Shaping an antibody Fv to the cysteine loop of thioredoxin

A cysteine in a short surface loop, the first of the Cys-X-X-Cys motif characteristic of thioredoxins, marks the site studied here. Around it, the target thioredoxin presents a helical lysine, a hydrophobic patch rich in methionine, and several stretches of accessible loop backbone. The binder is an antibody Fv. All structures and binding outcomes described here are computed predictions, and none has been measured.

Target sequence: MKIEIYGTGCAKCRKLYQMVTETVKEMGVQAEVVKIEDLQAMMDKGVMITPALFINGEAVSAGRVPKKEEIVRMIKGDDN

Starting Fv: VH: QVQLQESGPGLVKPSQTLSLTCSFSGFSLSSSRVAVGWIRQPSGKGLEWLAYIYSNDNKDYNPSLKSRLTISKDTSKNQVSLKITSVTAADTAVYFCARVTLGTFDYWGQGTLVTVSS VL: DIQMTQSTSSLSASVGDRVTITCRASQRINKWLAWYQQKPGKAVKLLIYYSSLLESGVPSRFSGSGSGTDYTLTISSLQQEDFATYFCQQAYDVPATFGQGTKLEIK

A model of the two together, with the target as the first chain:
Amino acid sequence: MKIEIYGTGCAKCRKLYQMVTETVKEMGVQAEVVKIEDLQAMMDKGVMITPALFINGEAVSAGRVPKKEEIVRMIKGDDN
Amino acid sequence: QVQLQESGPGLVKPSQTLSLTCSFSGFSLSSSRVAVGWIRQPSGKGLEWLAYIYSNDNKDYNPSLKSRLTISKDTSKNQVSLKITSVTAADTAVYFCARVTLGTFDYWGQGTLVTVSS
Amino acid sequence: DIQMTQSTSSLSASVGDRVTITCRASQRINKWLAWYQQKPGKAVKLLIYYSSLLESGVPSRFSGSGSGTDYTLTISSLQQEDFATYFCQQAYDVPATFGQGTKLEIK
């Protein structure tokens, strides 16, 4: 599982990264969690609103820090 | 040819609700990954950001005014609305709407003056 | 909140001059800084984003630079149409915040 977080490095971005990292660890899921702060990478990915959260290449959140319960559902794939 | 245009009441009495509409063309909030924001400028003063609304209906508000602000969109009409409750003379300003990409305002309307006066 | 400071409120210059306008952030903003031009009766215009990238359709005499907390806008050879007010804005975090503006006037 690959989880990507695009953002400027601001407070929202850091909070999201921390919450995702902790949630993956608590769930026991094997995932690579990466932070992407490069403008060109955002433009190439088509990211226009940050923070943006991607799970296995699919955009699942943008412009907010989801609640932990939401992150759990997103990682499980409940929204398909 | 992205274009945005503000419309508002011109004059509002103190304690009333100020309602503003941003009409835009050349992009859509239904299928694009952009936002629309509101910024104001009191006479002879700097620019103050008020709110964003994102294509996915997430919103951000200026925390100094958050309790008084409501932003909404009508995606089918390409419109964004802002309401400011309980206005005072301090809310007298030119109000702009703008398209937002990665926190930057790449296209602005011409602005609409709103005066709060008895 | 990130405060943006433009220490100079007004500058006088002549056509052909090189002009530099400065902007300082109250914390590091990782080059997430934009410059805008405002003229009376006209829509505000984005000039520079991400500290140094020129918006499409903006003349090449405009350039931006900086990192960390200190950023500059440079106009290499001032033209008559460049007399305006210039604002910086940080795009690093919410709330979006602007400098107070620098008015560029004819000498």

Binder residues carry the prefix H: or L: for the heavy or light chain, and target residues carry none. Numbering runs sequentially along each chain and follows no antibody scheme. Each mutant is made from, and compared with, the best design so far, called the parent.

At the outset, the light chain covers the loop from Thr8 to Cys10 and the helical residues Leu39 and Met42. The heavy chain meets the loop from Gly46 to Ile49, while its CDR-H2 also reaches Lys12, Ala62 and Arg64.

The first mutant carries H:p.Gly103Arg in CDR-H3, where the glycine has no lasting contact with the target. Predicted binding is essentially unchanged, and the starting design remains the parent. The arginine only grazes Thr8, Cys10, Lys12, Thr50 and Pro51, which suggests that it finds room here but no firm partner.

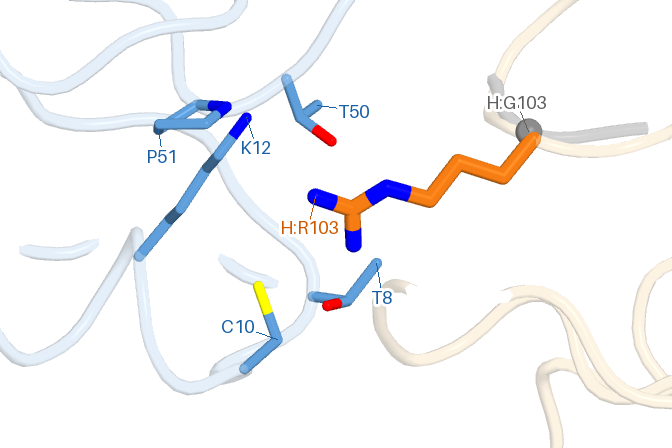
H:p.Gly103Arg near Thr8, Cys10, Lys12 and Thr50, with the old side chain gray, the new one orange and target residues blue. These views use one predicted model apiece and draw its polar contacts as dashes; a bond that most other predictions lack is treated as absent in the text.

In CDR-L3, L:p.Tyr92Phe alters a residue that lies against Thr8, Gly9 and Cys10, hydrogen bonding to Thr8 through its backbone and to the Gly9 backbone through its hydroxyl. The swap is predicted to stabilize the complex and is carried forward. Phenylalanine keeps the packing and the Thr8 bond, although the Gly9 bond disappears and H:Leu102 leaves Val47. The hydroxyl may cost more to strip of water than its bond repays.

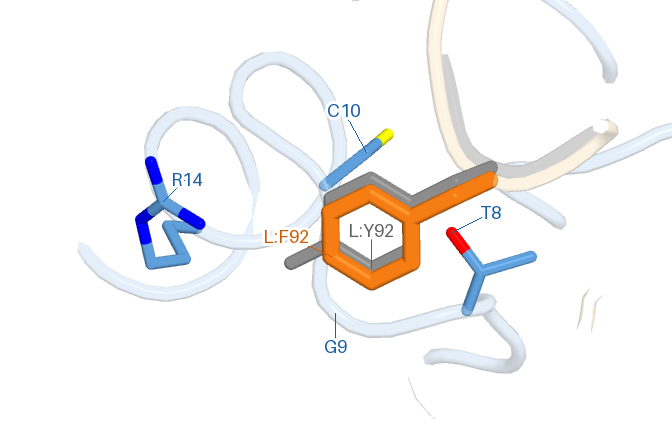
L:p.Tyr92Phe beside Thr8, Gly9, Cys10 and Arg14.

H:p.Leu102Phe enlarges a CDR-H3 residue that rests on Met48 and shares a backbone-to-backbone hydrogen bond with it. This mutant is a poorer predicted binder and is set aside. The ring reaches Leu39, Met42, Met43, Val47 and Met48, but the backbone bond is lost, as is one from H:Arg33 to the Gly46 backbone. The added bulk probably pushes the loops out of register, a cost that broader hydrophobic contact does not cover.

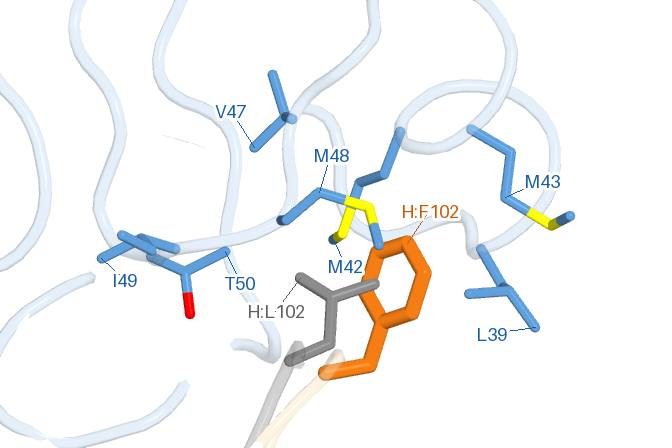
H:p.Leu102Phe among Leu39, Met42, Met43, Val47 and Met48.

The next mutant pairs H:p.Asp60Gln in CDR-H2 with L:p.Trp32His in CDR-L1. The aspartate forms a salt bridge with Lys12, and the tryptophan spans Thr8, Leu39 and Met42. The pair is computed to be unfavorable, so the parent stands. Glutamine merely brushes Lys12 and Gly63, and histidine retains only Thr8. Lost charge, lost hydrophobic cover or both could be responsible, even though L:Asp93 now pairs with Lys12 and the heavy chain gains packing at Gly46 and Val47.

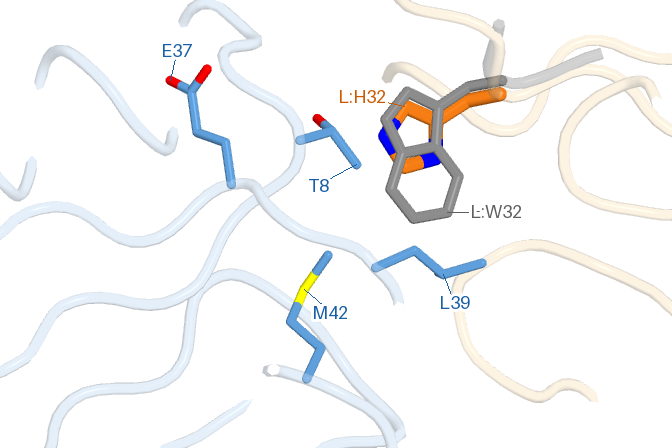
L:p.Trp32His with Thr8, Glu37, Leu39 and Met42.

H:p.Val34Ile changes a CDR-H1 residue that skims Ile49, while H:p.Asn58Thr changes a CDR-H2 residue that bonds to the Ala62 backbone and leans on Arg64. The mutant is expected to bind about as well as the parent, which is retained. Isoleucine has no persistent contact, and threonine settles against Gly63. The asparagine's interactions thus appear replaceable.

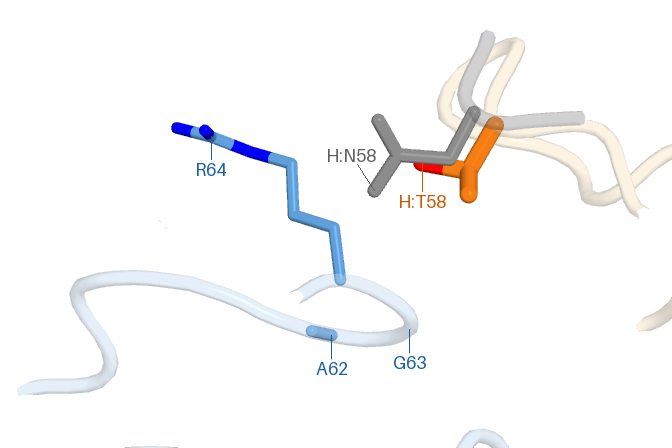
H:p.Asn58Thr beside Ala62, Gly63 and Arg64.

H:p.Asn56Thr and L:p.Asp93Val together replace a CDR-H2 asparagine bonded to the Ala62 backbone and a CDR-L3 aspartate lying against Cys10. They are predicted to destabilize the complex severely and are discarded. No reliable binding arrangement emerges, so contacts cannot explain the result. Both new side chains branch close to the backbone and might strain their loops, but neither can be singled out.

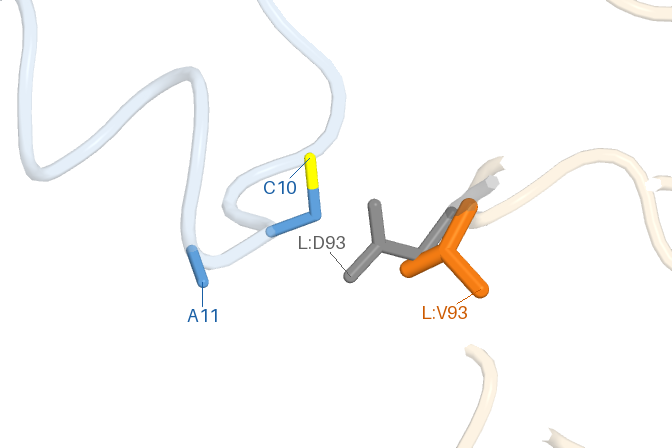
L:p.Asp93Val near Cys10 and Ala11.

In the following mutant, H:p.Ser31Thr affects a CDR-H1 serine without steady target contact, and L:p.Leu53Glu a CDR-L2 leucine at the fringe of Leu39. The result is a better predicted binder and becomes the parent. Threonine still makes no steady contact and glutamate only brushes Leu39, while H:Leu102 regains Val47. An indirect adjustment of the loops is possible, but the contacts of the swapped residues offer no explanation.

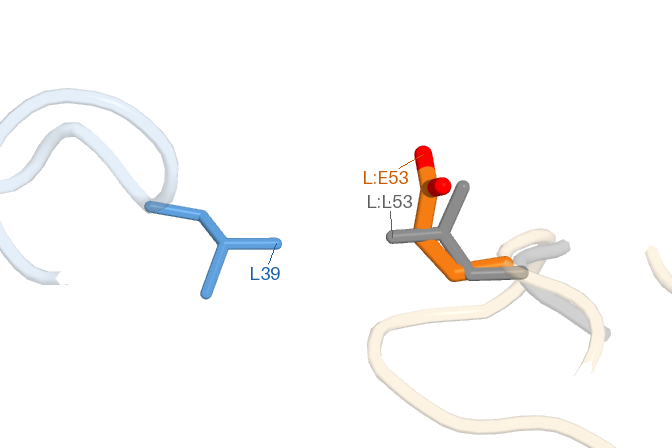
L:p.Leu53Glu next to Leu39.

H:p.Asp60Ser is then combined with L:p.Asn30Phe, replacing the salt-bridge partner of Lys12 and a CDR-L1 asparagine bonded to the Thr8 backbone. This mutant is expected to be a much weaker binder and is not kept. Serine scarcely reaches Lys12, and phenylalanine finds no stable contact. Giving up both polar interactions with nothing in return is the likely cause, though their shares are unresolved.

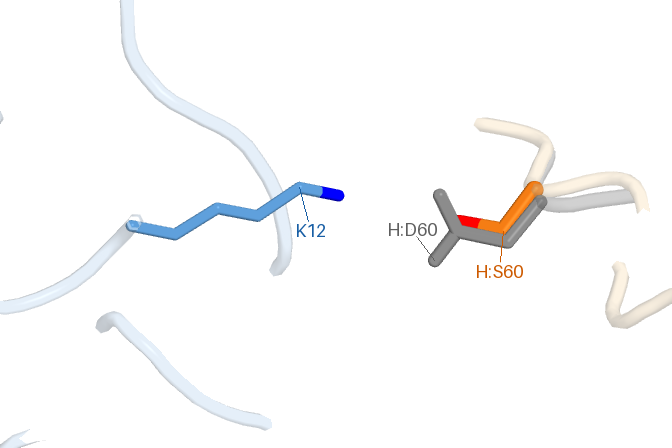
H:p.Asp60Ser near Lys12.

The neighboring swaps L:p.Phe92Asn and L:p.Asp93Phe shift the aromatic ring one position along CDR-L3. In the parent, the phenylalanine covers Thr8 through Cys10 and the aspartate adjoins Cys10. The change is computed to be highly unfavorable and is dropped. The Fv can no longer be placed on the target with confidence, so it is only an inference that a ring at position 93 cannot stand in for one at 92.

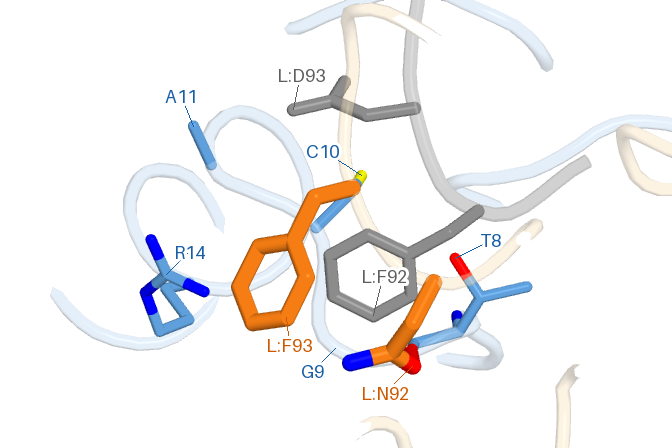
L:p.Phe92Asn and L:p.Asp93Phe with Thr8, Gly9, Cys10 and Ala11.

H:p.Val36Met in CDR-H1 next accompanies a repeat of H:p.Gly103Arg. Neither old residue holds a steady contact with the target. Together the swaps are predicted to stabilize the complex, and both enter the parent. The arginine now hydrogen bonds to Thr8 and H:Leu102 gains Met42, while the methionine stays off the target. Since arginine alone made no difference earlier, methionine may help position CDR-H3, although the swaps adopted in between could also matter.

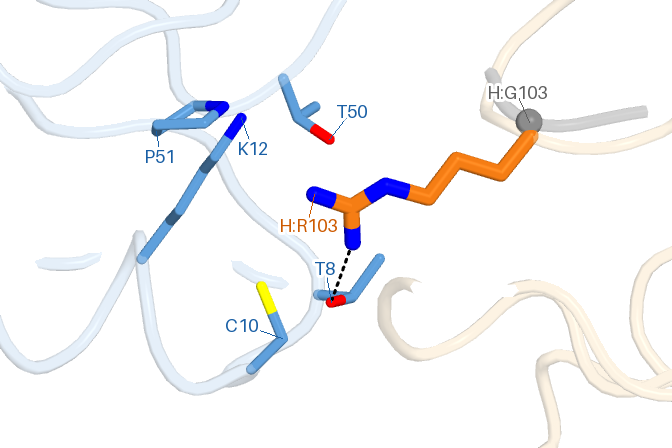
H:p.Gly103Arg among Thr8, Cys10, Lys12, Thr50 and Pro51.

Within CDR-H2, H:p.Asn58Tyr and H:p.Asp60Glu alter the asparagine that meets Ala62 and Arg64 and the aspartate paired with Lys12. The computed effect is neutral, leaving the parent in place. Tyrosine lies against Gly63 and Arg64 without the Ala62 bond, and glutamate preserves the salt bridge, while H:Arg103 comes close to the like charge of Lys12. Position 60 seems to accept extra length when its negative charge is kept.

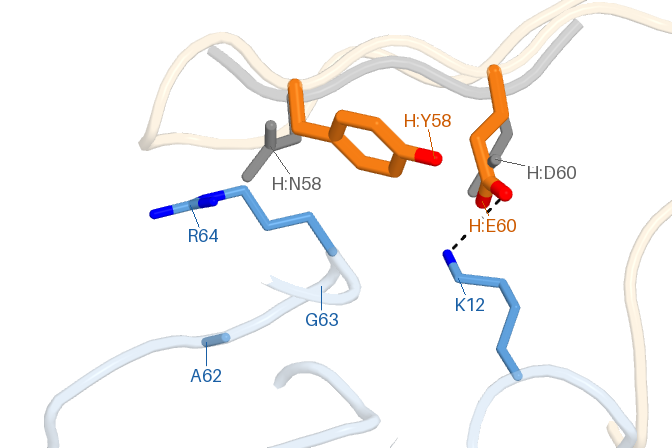
H:p.Asn58Tyr and H:p.Asp60Glu with Lys12, Ala62, Gly63 and Arg64.

Another mutant joins H:p.Tyr54Ser, at a CDR-H2 ring resting on Ile49, to L:p.Asp93Leu, at the aspartate that touches Cys10 and by now also bonds to the Ala11 backbone. It is a far poorer predicted binder and is rejected. There is no dependable model of its interface. Leucine cannot accept a side-chain hydrogen bond and serine offers Ile49 little surface, so either swap could plausibly do the damage.

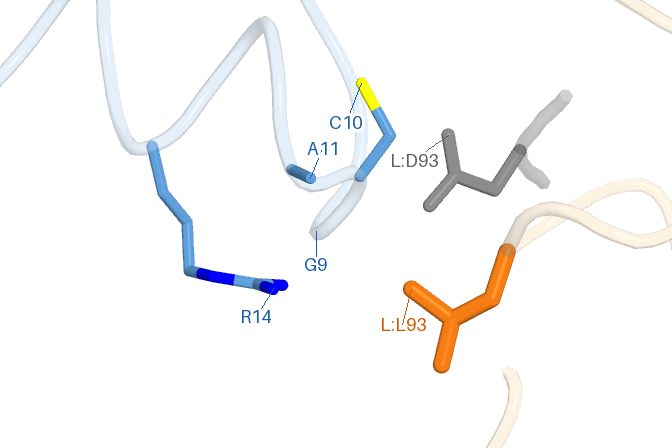
L:p.Asp93Leu beside Gly9, Cys10, Ala11 and Arg14.

L:p.Asn30Gln lengthens by one methylene the amide that bonds to the Thr8 backbone. The predicted stability of the complex hardly moves, and the swap is not adopted. Glutamine makes no lasting contact, while H:Arg33 gains packing against Met48. The bond from position 30 therefore looks dispensable, which points to H:p.Asp60Ser or the bulk of L:p.Asn30Phe as the likelier trouble in that earlier pair.

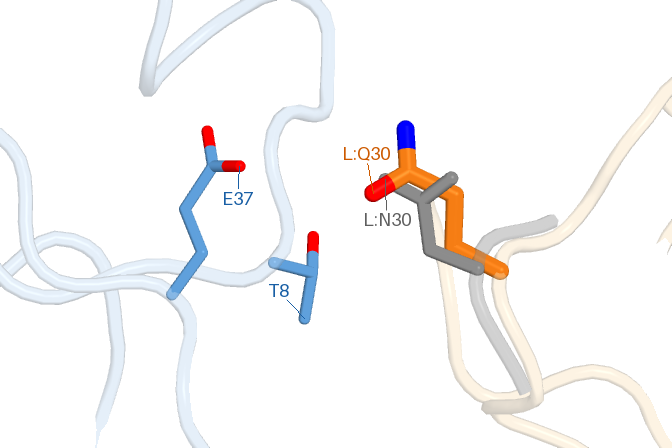
L:p.Asn30Gln near Thr8 and Glu37.

H:p.Asp60Ser returns alongside L:p.Phe92Ser, putting serine in place of both the partner of Lys12 and the ring over Thr8, Gly9 and Cys10. The combination is predicted to destabilize the complex greatly, and the parent is kept. Position 92 retains its backbone bond to Thr8 but loses its packing, the salt bridge vanishes, and L:Asn30 releases Thr8. New contacts from H:Arg103 to Cys10 and Thr50 apparently cannot offset these combined losses.

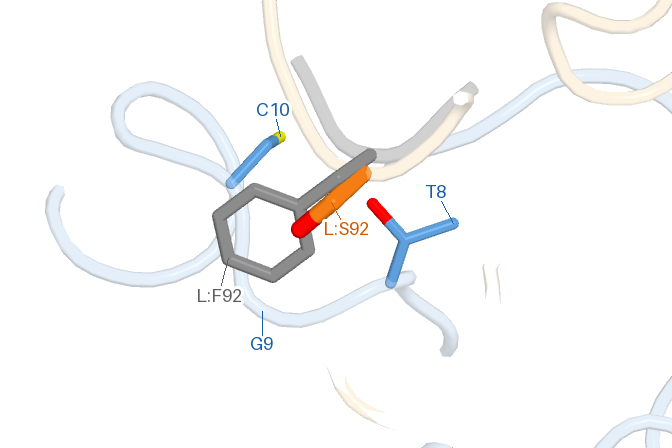
L:p.Phe92Ser with Thr8, Gly9 and Cys10.

H:p.Ala35Ser changes a CDR-H1 alanine with no regular target contact, and L:p.Tyr49Phe a framework tyrosine that just reaches Leu39. This mutant is expected to be a stronger binder and takes over as parent. Phenylalanine packs against Leu39, serine lightly touches Ile49, and H:Arg33 settles on Met48. A less polar ring plausibly suits the leucine, though the two swaps are not tested apart.

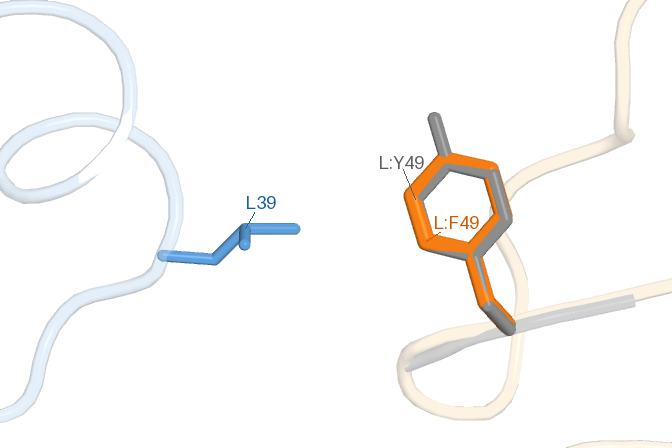
L:p.Tyr49Phe beside Leu39.

Two arginines are exchanged in H:p.Arg33Trp and H:p.Arg103Thr. The first, in CDR-H1, bonds to the Gly46 backbone and lies along Gly46 and Met48; the second, in this parent, bonds to the Thr50 backbone. The pair is computed to be strongly unfavorable and is not carried on. Tryptophan contacts Met48 and Ile49 but gives up Gly46, and threonine only skims Thr50. Long hydrogen-bond donors probably reach this backbone as the replacements cannot, although the loss cannot be assigned to one position.

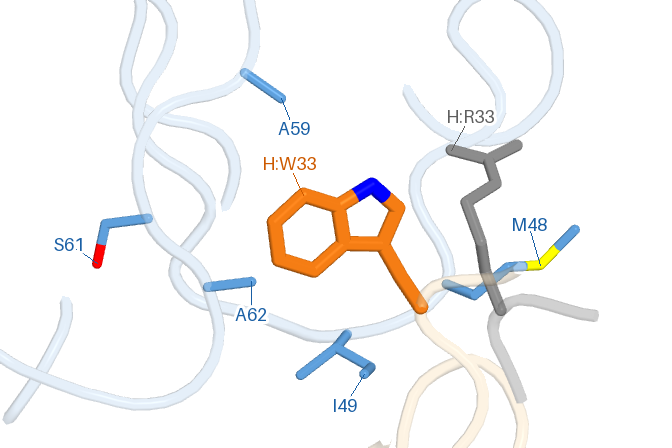
H:p.Arg33Trp near Met48, Ile49 and Ala62, with the old binder laid onto the new pose.

L:p.Tyr50Pro replaces a CDR-L2 ring that rests on Leu39, while L:p.Phe92Tyr restores the hydroxyl to the ring covering Thr8 through Cys10. The mutant is a much poorer predicted binder, and the parent stays. Proline still touches Leu39. Tyrosine bonds to Glu37 and the Gly9 backbone but leaves Cys10, and the heavy chain gains contacts with Lys12, Thr50 and Gly63. Meanwhile H:Leu102 loses Met42, L:Asn30 its bond to Thr8, and L:Asp93 its bond to Ala11. The earlier single swap at position 92 suggests that tyrosine bears part of the cost, and proline may add to it by distorting CDR-L2.

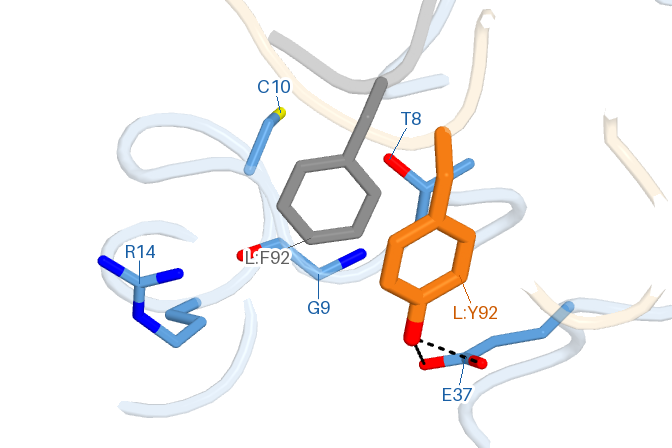
L:p.Phe92Tyr with Thr8, Gly9, Cys10, Arg14 and Glu37.

The best design overall thus carries H:p.Ser31Thr, H:p.Ala35Ser, H:p.Val36Met, H:p.Gly103Arg, L:p.Tyr49Phe, L:p.Leu53Glu and L:p.Tyr92Phe. It is expected to be a far stronger binder than the starting Fv, and its interface is modelled with confidence.

Final Fv: VH: QVQLQESGPGLVKPSQTLSLTCSFSGFSLSTSRVSMGWIRQPSGKGLEWLAYIYSNDNKDYNPSLKSRLTISKDTSKNQVSLKITSVTAADTAVYFCARVTLRTFDYWGQGTLVTVSS VL: DIQMTQSTSSLSASVGDRVTITCRASQRINKWLAWYQQKPGKAVKLLIFYSSELESGVPSRFSGSGSGTDYTLTISSLQQEDFATYFCQQAFDVPATFGQGTKLEIK

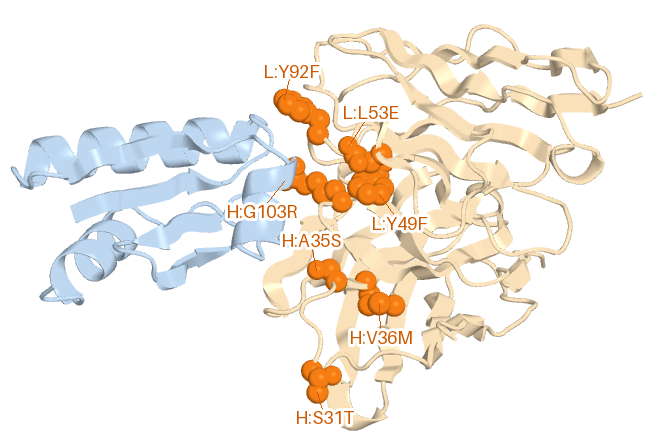
The whole final complex, with the target pale blue, the binder pale orange and side chains that differ from the start as orange spheres.

Against this thioredoxin, the predictions favor a binder that lays a nonpolar aromatic ring, L:Phe92, over the loop from Thr8 to Cys10, with L:Asp93 beside it to meet Cys10 and the Ala11 backbone. They also favor an acidic residue at H:60 opposite Lys12, whether aspartate or glutamate. The hydrophobic surface is covered by aromatic residues, with L:Trp32, L:Phe49 and L:Tyr50 around Leu39 and H:Tyr54 on Ile49. At H:102, leucine is preferred to phenylalanine, apparently because it packs while preserving the backbone bond to Met48. Exposed target backbone is met by the polar side chains of H:Arg33 at Gly46, H:Arg103 at Thr50 and H:Asn56 at Ala62, whereas H:58 and L:30 allow some variation.

The predictions disfavor hydrophobic residues at L:93, small polar ones at L:92, loss of the charge at H:60, proline at L:50 and removal of both arginines. These warnings come from paired swaps, so they are less certain for any one position than the preferences for phenylalanine over tyrosine at L:92 and for leucine at H:102, which single swaps isolate. In both of those cases the preferred residue fits its site without reaching for every available interaction, so an added contact is not by itself a sign of better predicted binding.